# Shaping a minibinder against a YgjP-like metallopeptidase domain

The target is a YgjP-like metallopeptidase domain-containing protein from Eubacteriales: MQIMWWNRKCTDANARTFDVIRSRRKSLAIEIQGNGDILVRAPLEISDRGILRFVRDHEDWIEKKLRELKRRQSDLEESEQGQGEKSAYSEEELRELTKRARKILREKTDHYARQMGAEVNRIAIRRQRSRWGSCSSKGNLNFNCLLMLCPDQVQDYVVVHELAHRFEMNHSAAFWQIVENYCPDYRGSRAWLKEHGGRLIARLPEKESRRR

The starting minibinder has 74 residues: NGEIVEVEQEVPVRPSKEEVGDELIYRLLINLEGVELTDENLDRVLDKYKVMVEQNMGKSVTQRVRVRQRVRRQ

This is the structural model for those sequences.
């Protein structure tokens, strides 16, 4: 359902619209999508009047966020026009991510390895374009530094995934049972990585550009 | 039974910002758990929430307000 309203503080004459989704929920929310679409999520019991009031009460917040989105789009277009390589992570960003990853992923690995009874030989943090983690037959673990940009539960999942290879080298049913035992919600984390992970990795600089 | 009384209840109120994958979503959320969802009770929650957001300017912390609401006594 779509509701039209006028922003009383906006000088342009165009009416704005927002979509409404009603469901069984106990919260009322305004969401502004990356493309500028406005969505209200509401309990079934809330009237259109109440929803409209909620939106009108927060017109300034909405306009502020729409301006922030417009600024981000302009910054992205400027970067694409002049320098595609500026969309890549800087060396300073990658060093900070690596430092954070080394600390956090060591702590998580120690925690889960103890619970799982897994032996770990070495942990290394990498800037890989091909994977989020790996485990050798000798127990050498590698993790992508970009895991620090993923949700905490996704980080846990990747750690448990690589530790599970200490018991099952193939992605058999037995392997996934081990993962599920220590990460019951692992399917959500896998889905998150499939849906979002590629964009994080795509911003890594090419290794050949670092020659010389 | 059928008697309507006013009760005072704390309602968590949290403006937030989050990024979900490759899309940025700005979210402004009011938790209405424990609130009987009538227009009158909603108006009372919205009055308090508006003041709180204006004072905090979108800080990402959980805040609580006291909301007077009318409920049917059992």
């Amino acid at each position: 359902m779509q509701i039209m309203w006028w922003n009383r503080k906006c000088t342009d004459a165009n009416a704005r619209t927002f979509d409404v989704i009603r469901s069984r929920r106990k919260s009322l929310a305004i969401e502004i999508q990356g493309n500028g679409d406005i969505l209200v999520r509401a309990p079934l019991e809330i009237s259109d009047r109440g929803i409209l009031r909620f939106v009108r009460d927060h017109e300034d917040w909405i306009e502020k966020k729409l301006r922030e989105l417009k600024r981000r789009q302009s910054d992205l277009e400027e970067s694409e026009q002049g320098q595609g390589e500026k969309s890549a992570y800087s060396e300073e960003e990658l060093r900070e991510l690596t430092k954070r990853a080394r600390k956090i992923l060591r702590e998580k690995t120690d925690h889960y390895a103890r619970q799982m009874g897994a032996e770990v030989n070495r942990i290394a943090i990498r800037r890989q374009r091909s994977r989020w983690g790996s485990c050798s037959s000798k127990g050498n673990l590698n993790f992508n530094c970009l895991l620090m940009l993923c949700p905490d539960q996704v980080q846990d999942y990747v750690v448990v995934h690589e530790l599970a290879h200490r018991f099952e080298m193939n992605h058999s049913a037995a392997f996934w049972q081990i993962v599920e035992n220590y990460c019951p919600d692992y399917r959500g984390s896998r889905a998150w990585l499939k849906e979002h992970g590629g964009r994080l990795i795509a911003r890594l600089p090419e290794k050949e550009s670092r020659r010389r | 039974n059928g008697e309507i009384v006013e009760v005072e209840q704390e309602v968590p109120v949290r403006p937030s910002k989050e990024e979900v994958g490759d899309e940025l979503i700005y979210r402004l959320l009011i938790n209405l758990e424990g609130v009987e969802l009538t227009d009158e009770n909603l108006d009372r929650v919205l009055d308090k929430y508006k003041v709180m957001v204006e004072q905090n300017m979108g800080k990402s912390v959980t805040q609580r307000v006291r909301v007077r609401q009318r409920v049917r006594r059992q």

The binder's second strand and the following loop pair, backbone to backbone, with the target's Lys26 to Gly34. Beside this edge, the target's Phe54, His58, Trp61 and Leu69 form a largely nonpolar surface, while the binder's first helix lies across the target's Ile46, Arg49 and Arg53.

The structures and binding effects here are plausible, but all are computed rather than measured. Every mutation is in the binder, and each mutant is compared with the baseline, the best design so far.

## The paired strand and its surroundings

What does glycine in place of Asp22 do? Computed binding is about level, so the baseline stays. The aspartate sits in a loop with no steady target contact, and the glycine only grazes the target's Trp132, although the binder shifts position.

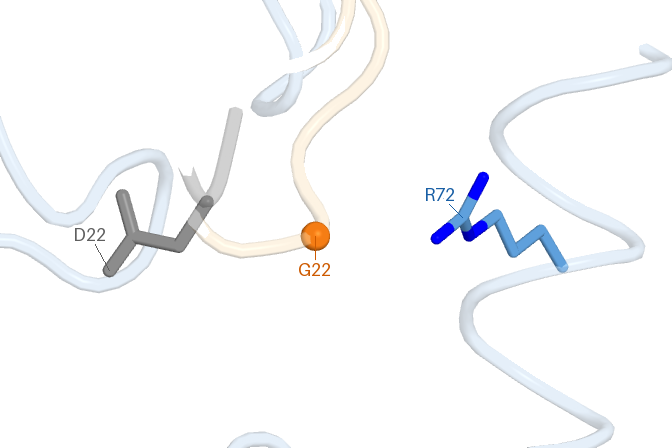
Glycine in place of Asp22 near the target's Arg72, with the old side chain gray, the new residue orange and the target's residues blue. Dashes in these pictures mark polar contacts in a single prediction; the description keeps to bonds found in a majority of the models.

How does phenylalanine in place of Leu32 fare? The predicted effect is strongly negative. This loop leucine makes a backbone hydrogen bond with the target's Lys26, whereas the mutant cannot be placed reliably. Phenylalanine offers the same backbone, so its rigid ring is the likely obstacle.

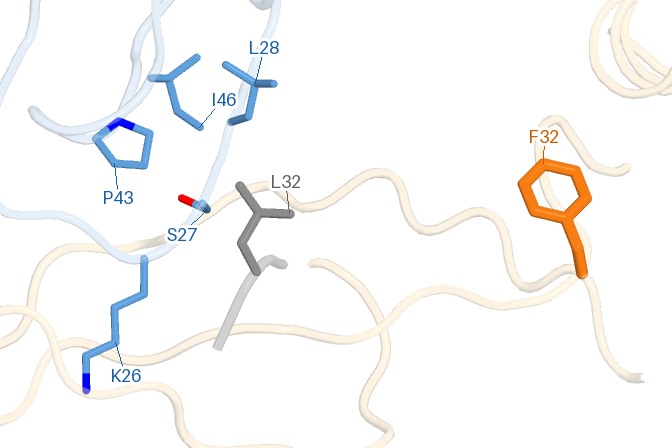
Phenylalanine in place of Leu32, with the target's Lys26, Leu28, Pro43 and Ile46.

What about glutamine in place of Asp22 and tryptophan in place of Leu46? Computed binding goes down sharply, and no convincing complex emerges. Asp22 has no lasting contact, but Leu46, in the helix, rests on the target's Arg53 and Phe54. A bulky indole may crowd that spot, though it is not tested alone.

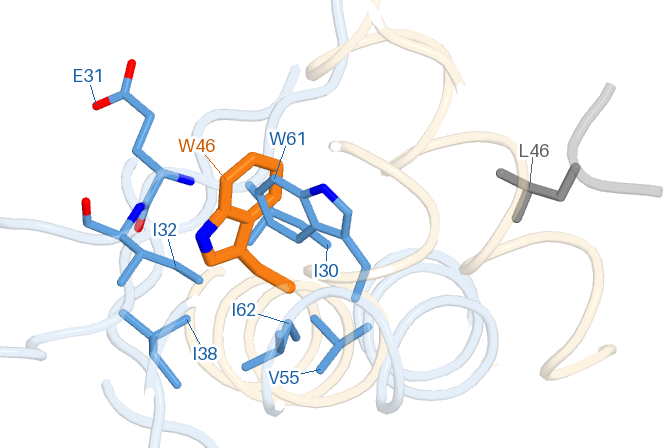
Tryptophan in place of Leu46, with the target's Ile30, Ile32, Val55 and Trp61.

What follows from isoleucine in place of Leu28, serine in place of Leu42 and tyrosine in place of Asp43? This mutant is far inferior by the score, with no dependable placement. In the baseline, the binder's Leu28 meets the target's Phe54, His58 and Trp61, Leu42 covers the target's Ile46 and Gly50, and Asp43 forms salt bridges with the target's Arg49 and Arg53. Altered packing, lost charge or both could be responsible.

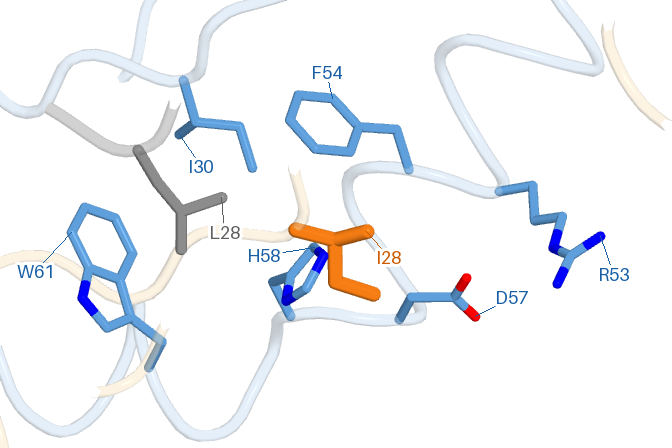
Isoleucine in place of the binder's Leu28, with the target's Ile30, Phe54, His58 and Trp61.

What happens with glutamate in place of Tyr26, phenylalanine in place of Leu32 and serine in place of Glu33? The mutant is predicted to bind far more weakly, and its position is uncertain. Tyr26 normally lies against the target's Trp61, Lys65 and Leu69 and hydrogen-bonds to its Glu68, which a glutamate might repel. Both loop residues make backbone bonds to the target's Lys26. Since phenylalanine at 32 is very damaging alone, the other mutations cannot be judged.

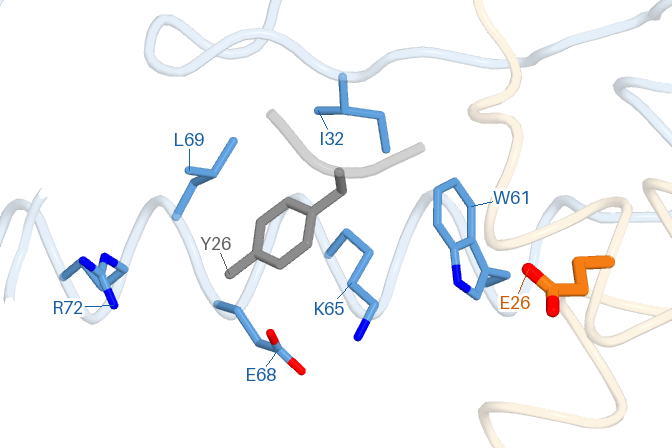
Glutamate in place of Tyr26, with the target's Trp61, Lys65, Glu68 and Leu69.

How do glycine in place of Asp22, valine in place of Leu24 and aspartate in place of Asn31 combine? Computed binding goes up, and all three enter the baseline. Val24 keeps the backbone bond to the target's Gly34 but leans on its Leu69 instead of its Arg72. Position 31 still only brushes the target's Lys26 and Ser27.

The binder shifts: Asp39 gains a salt bridge with the target's Arg49, Leu42 reaches the target's Leu28, and Leu37 leaves the target's Ile46. Valine's preference for strands may help, but only the glycine has been tested alone, with little effect.

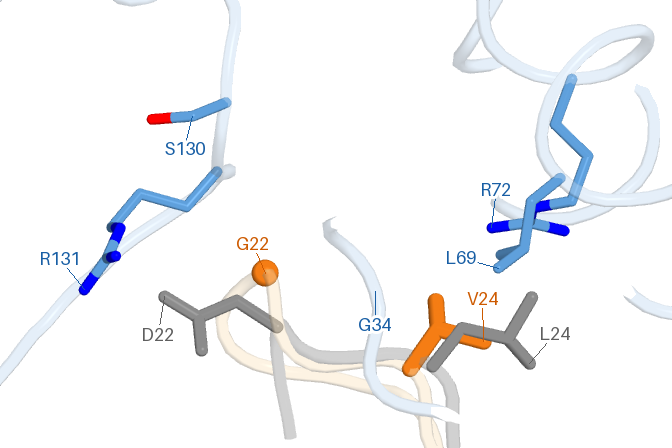
Valine in place of Leu24 and glycine in place of Asp22, with the target's Gly34, Leu69 and Arg72.

What does histidine in place of Gly21 do? The predicted effect is large and negative, leaving no trustworthy complex. Gly21 has no steady target contact, so contacts do not explain this. The loop may need a backbone shape that glycine adopts most easily.

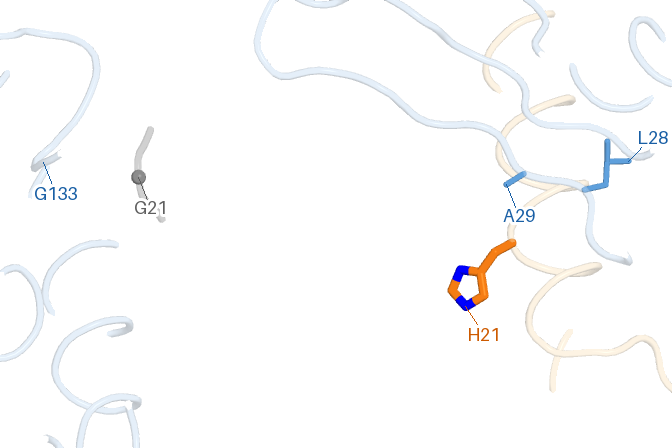
Histidine in place of Gly21, with the target's Leu28, Ala29 and Gly133.

What about histidine in place of Arg27 and glutamine in place of Met57? The score hardly moves, and neither is kept. His27 still touches the target's Glu31 but lacks arginine's salt bridge, and loop position 57 lets go of the target's Asp60. The binder's Glu19 also loses its bridge to the target's Arg72. These contacts appear dispensable here.

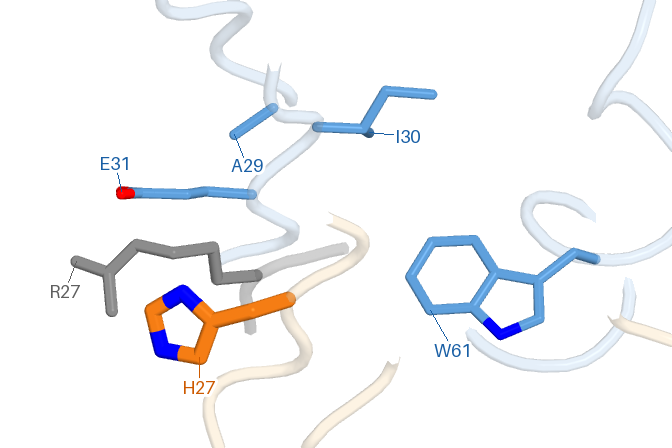
Histidine in place of Arg27, with the target's Ala29, Ile30, Glu31 and Trp61.

## The helix face and the strand beside it

How do glutamate in place of Val20, tryptophan in place of Ile30 and asparagine in place of Leu46 fare? Computed binding drops steeply, with no reliable arrangement. Val20 has no steady partner, but the binder's Ile30 and Leu46 both press on the target's Phe54, and Ile30 pairs with the backbone of the target's Leu28. Adding bulk on one side and polarity on the other plausibly disrupts this nonpolar cluster.

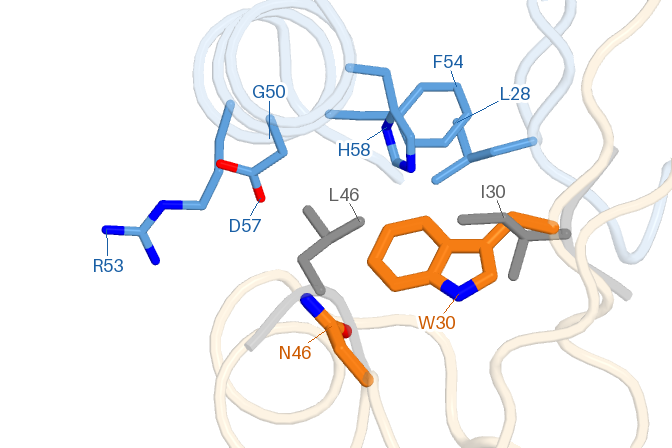
Tryptophan in place of Ile30 and asparagine in place of Leu46, with the target's Leu28, Arg53 and Phe54.

What comes of isoleucine in place of Leu42 and valine in place of Tyr49? The mutant is superior by the score and becomes the baseline. Ile42 keeps contact with the target's Ile46 but gives up its Leu28 and Gly50. Tyr49 has no steady contact by this stage, and Val49 just skims the target's His58. The binder resettles, bringing Val24 against the target's Arg72. The overall fit may improve, though neither mutation can be credited alone.

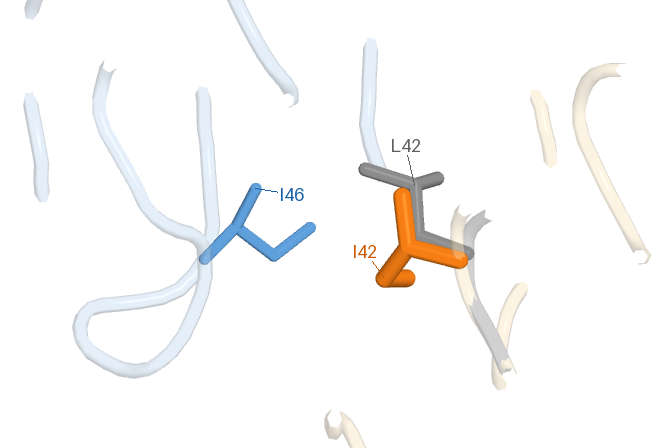
Isoleucine in place of Leu42, with the target's Ile46.

What does leucine in place of Ile25 change? The predicted effect is positive, and the mutation is kept. Isoleucine scarcely reaches the target's Ile32 and Gln33, whereas leucine settles against its Glu31 and Gln33. Branching farther from the backbone may let it cover the nonpolar stems of these polar side chains. Elsewhere, Met57 gains contact with the target's Trp61, and Asp39 loses a hydrogen bond to the target's Ser47.

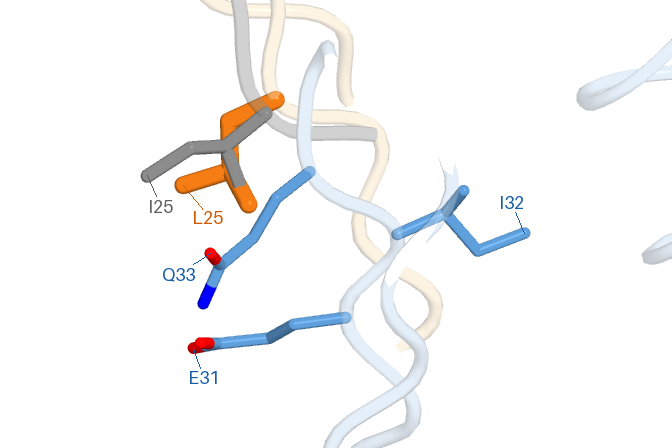
Leucine in place of Ile25, with the target's Glu31, Ile32 and Gln33.

What about isoleucine in place of Val24, leucine in place of Ile42 and asparagine in place of Ser60? The mutant is predicted to bind much more weakly and has no clear placement. In the baseline, Val24 sits against the target's Leu69 and Arg72, Ile42 meets the target's Ile46, and Ser60 has no steady partner. Earlier baselines accommodate leucine at both 24 and 42, so size alone is a poor explanation, and the cause stays unresolved.

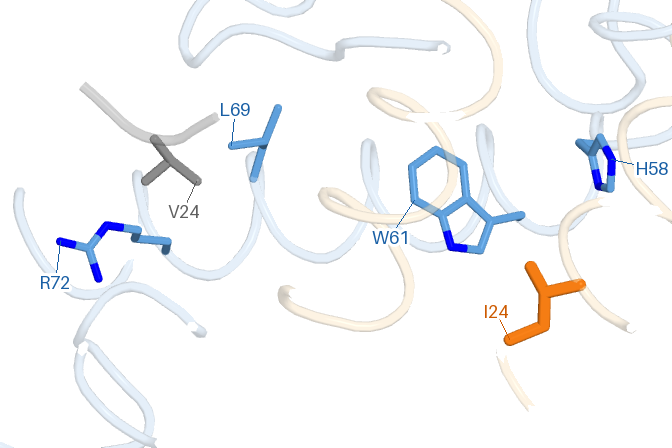
Isoleucine in place of Val24, with the target's Trp61, Leu69 and Arg72.

## The loops and the first strand

What happens with asparagine in place of Gly21 and isoleucine in place of Glu33? Computed binding falls a long way, and the complex becomes uncertain. Glu33 makes a backbone bond to the target's Lys26, which isoleucine might disturb. The result also fits a need for glycine at 21, despite its lack of steady contacts, but the two effects cannot be separated.

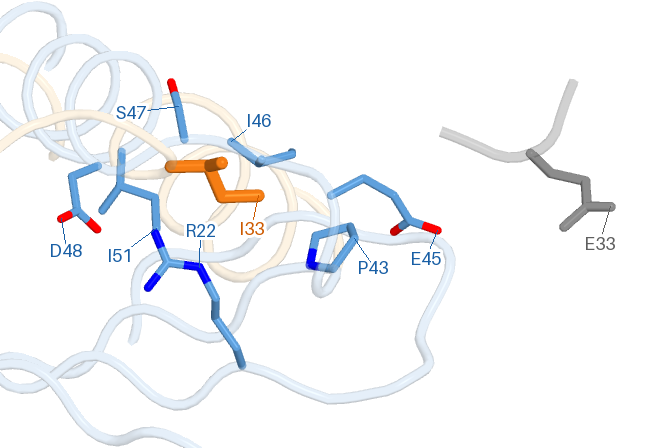
Isoleucine in place of Glu33, with the target's Pro43, Glu45 and Ile46.

How does leucine in place of Pro15 fare? This mutant is predicted to bind more tightly and becomes the baseline. The proline, in the first strand, makes no lasting contact, while leucine reaches the target's Trp61. It probably helps by covering that ring, and its backbone NH may suit a strand better.

The binder's Leu28 and Ile30 also pick up contacts with the target's Phe54 and Leu28, respectively. Asp39 regains its bond to the target's Ser47, while Lys50 loses a salt bridge with the target's Asp57.

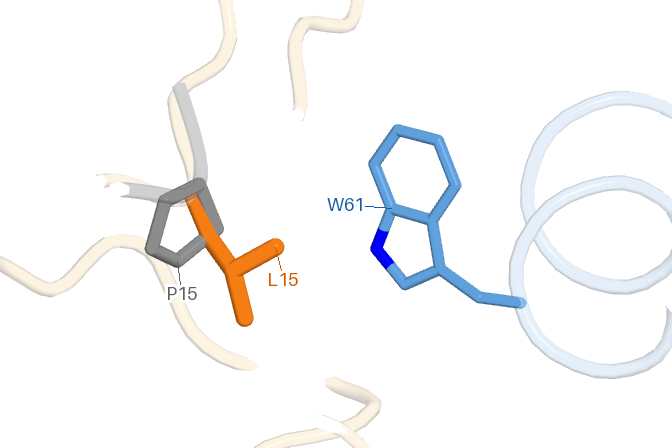
Leucine in place of Pro15, with the target's Trp61.

What follows from asparagine in place of Glu23, methionine in place of Leu32 and tyrosine in place of Asp47? The predicted effect is roughly neutral, and the baseline stands. Position 23, previously without a steady partner, brushes the target's Arg72 and Leu149. Met32 keeps the backbone bond to the target's Lys26 and adds contact with its Leu28, perhaps flexing where phenylalanine cannot. Tyr47 trades a salt bridge with the target's Arg53 for a glancing touch. These gains and losses, with others nearby, may cancel.

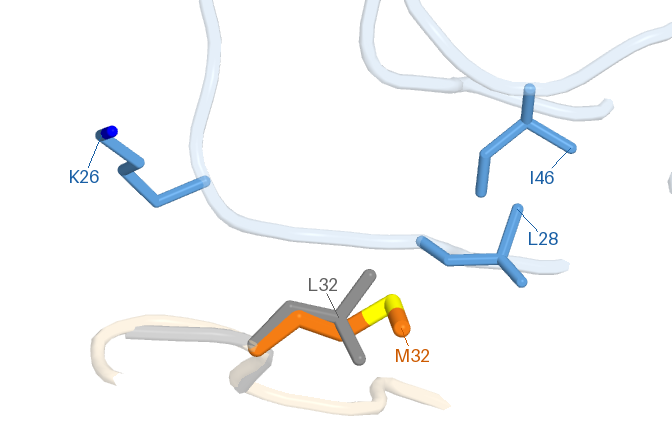
Methionine in place of Leu32, with the target's Lys26, Leu28 and Ile46.

## The whole interface

The best design carries Leu15, Gly22, Val24, Leu25, Asp31, Ile42 and Val49. It is far superior to the start by the score, with a confidently predicted interface.

Its sequence is: NGEIVEVEQEVPVRLSKEEVGGEVLYRLLIDLEGVELTDENIDRVLDKVKVMVEQNMGKSVTQRVRVRQRVRRQ

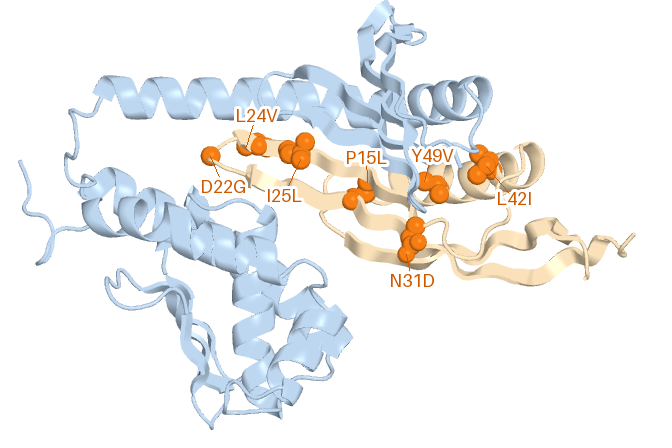
The final complex, with the target pale blue, the binder pale orange and side chains that differ from the start as orange spheres.

The predictions favor a binder whose residues 24 to 33 pair with the target's exposed backbone edge. Along it, aromatic Tyr26 and aliphatic Val24, Leu28 and Ile30 cover the target's Phe54, Trp61 and Leu69. Leucines at binder positions 15 and 25 extend the packing, and each raises computed binding on its own. On the helix, the favored design sets aliphatic Ile42 and Leu46 against the target's Ile46 and Phe54, with acidic Asp43 and Asp47 facing the basic patch of the target's Arg49 and Arg53.

The predictions argue for keeping the binder's Gly21 and for leucine or methionine, rather than phenylalanine, at 32. Less certainly, since these mutations come in groups, they discourage tryptophan at 30 or 46, small polar residues at 42 or 46, and isoleucine at 24 or 28.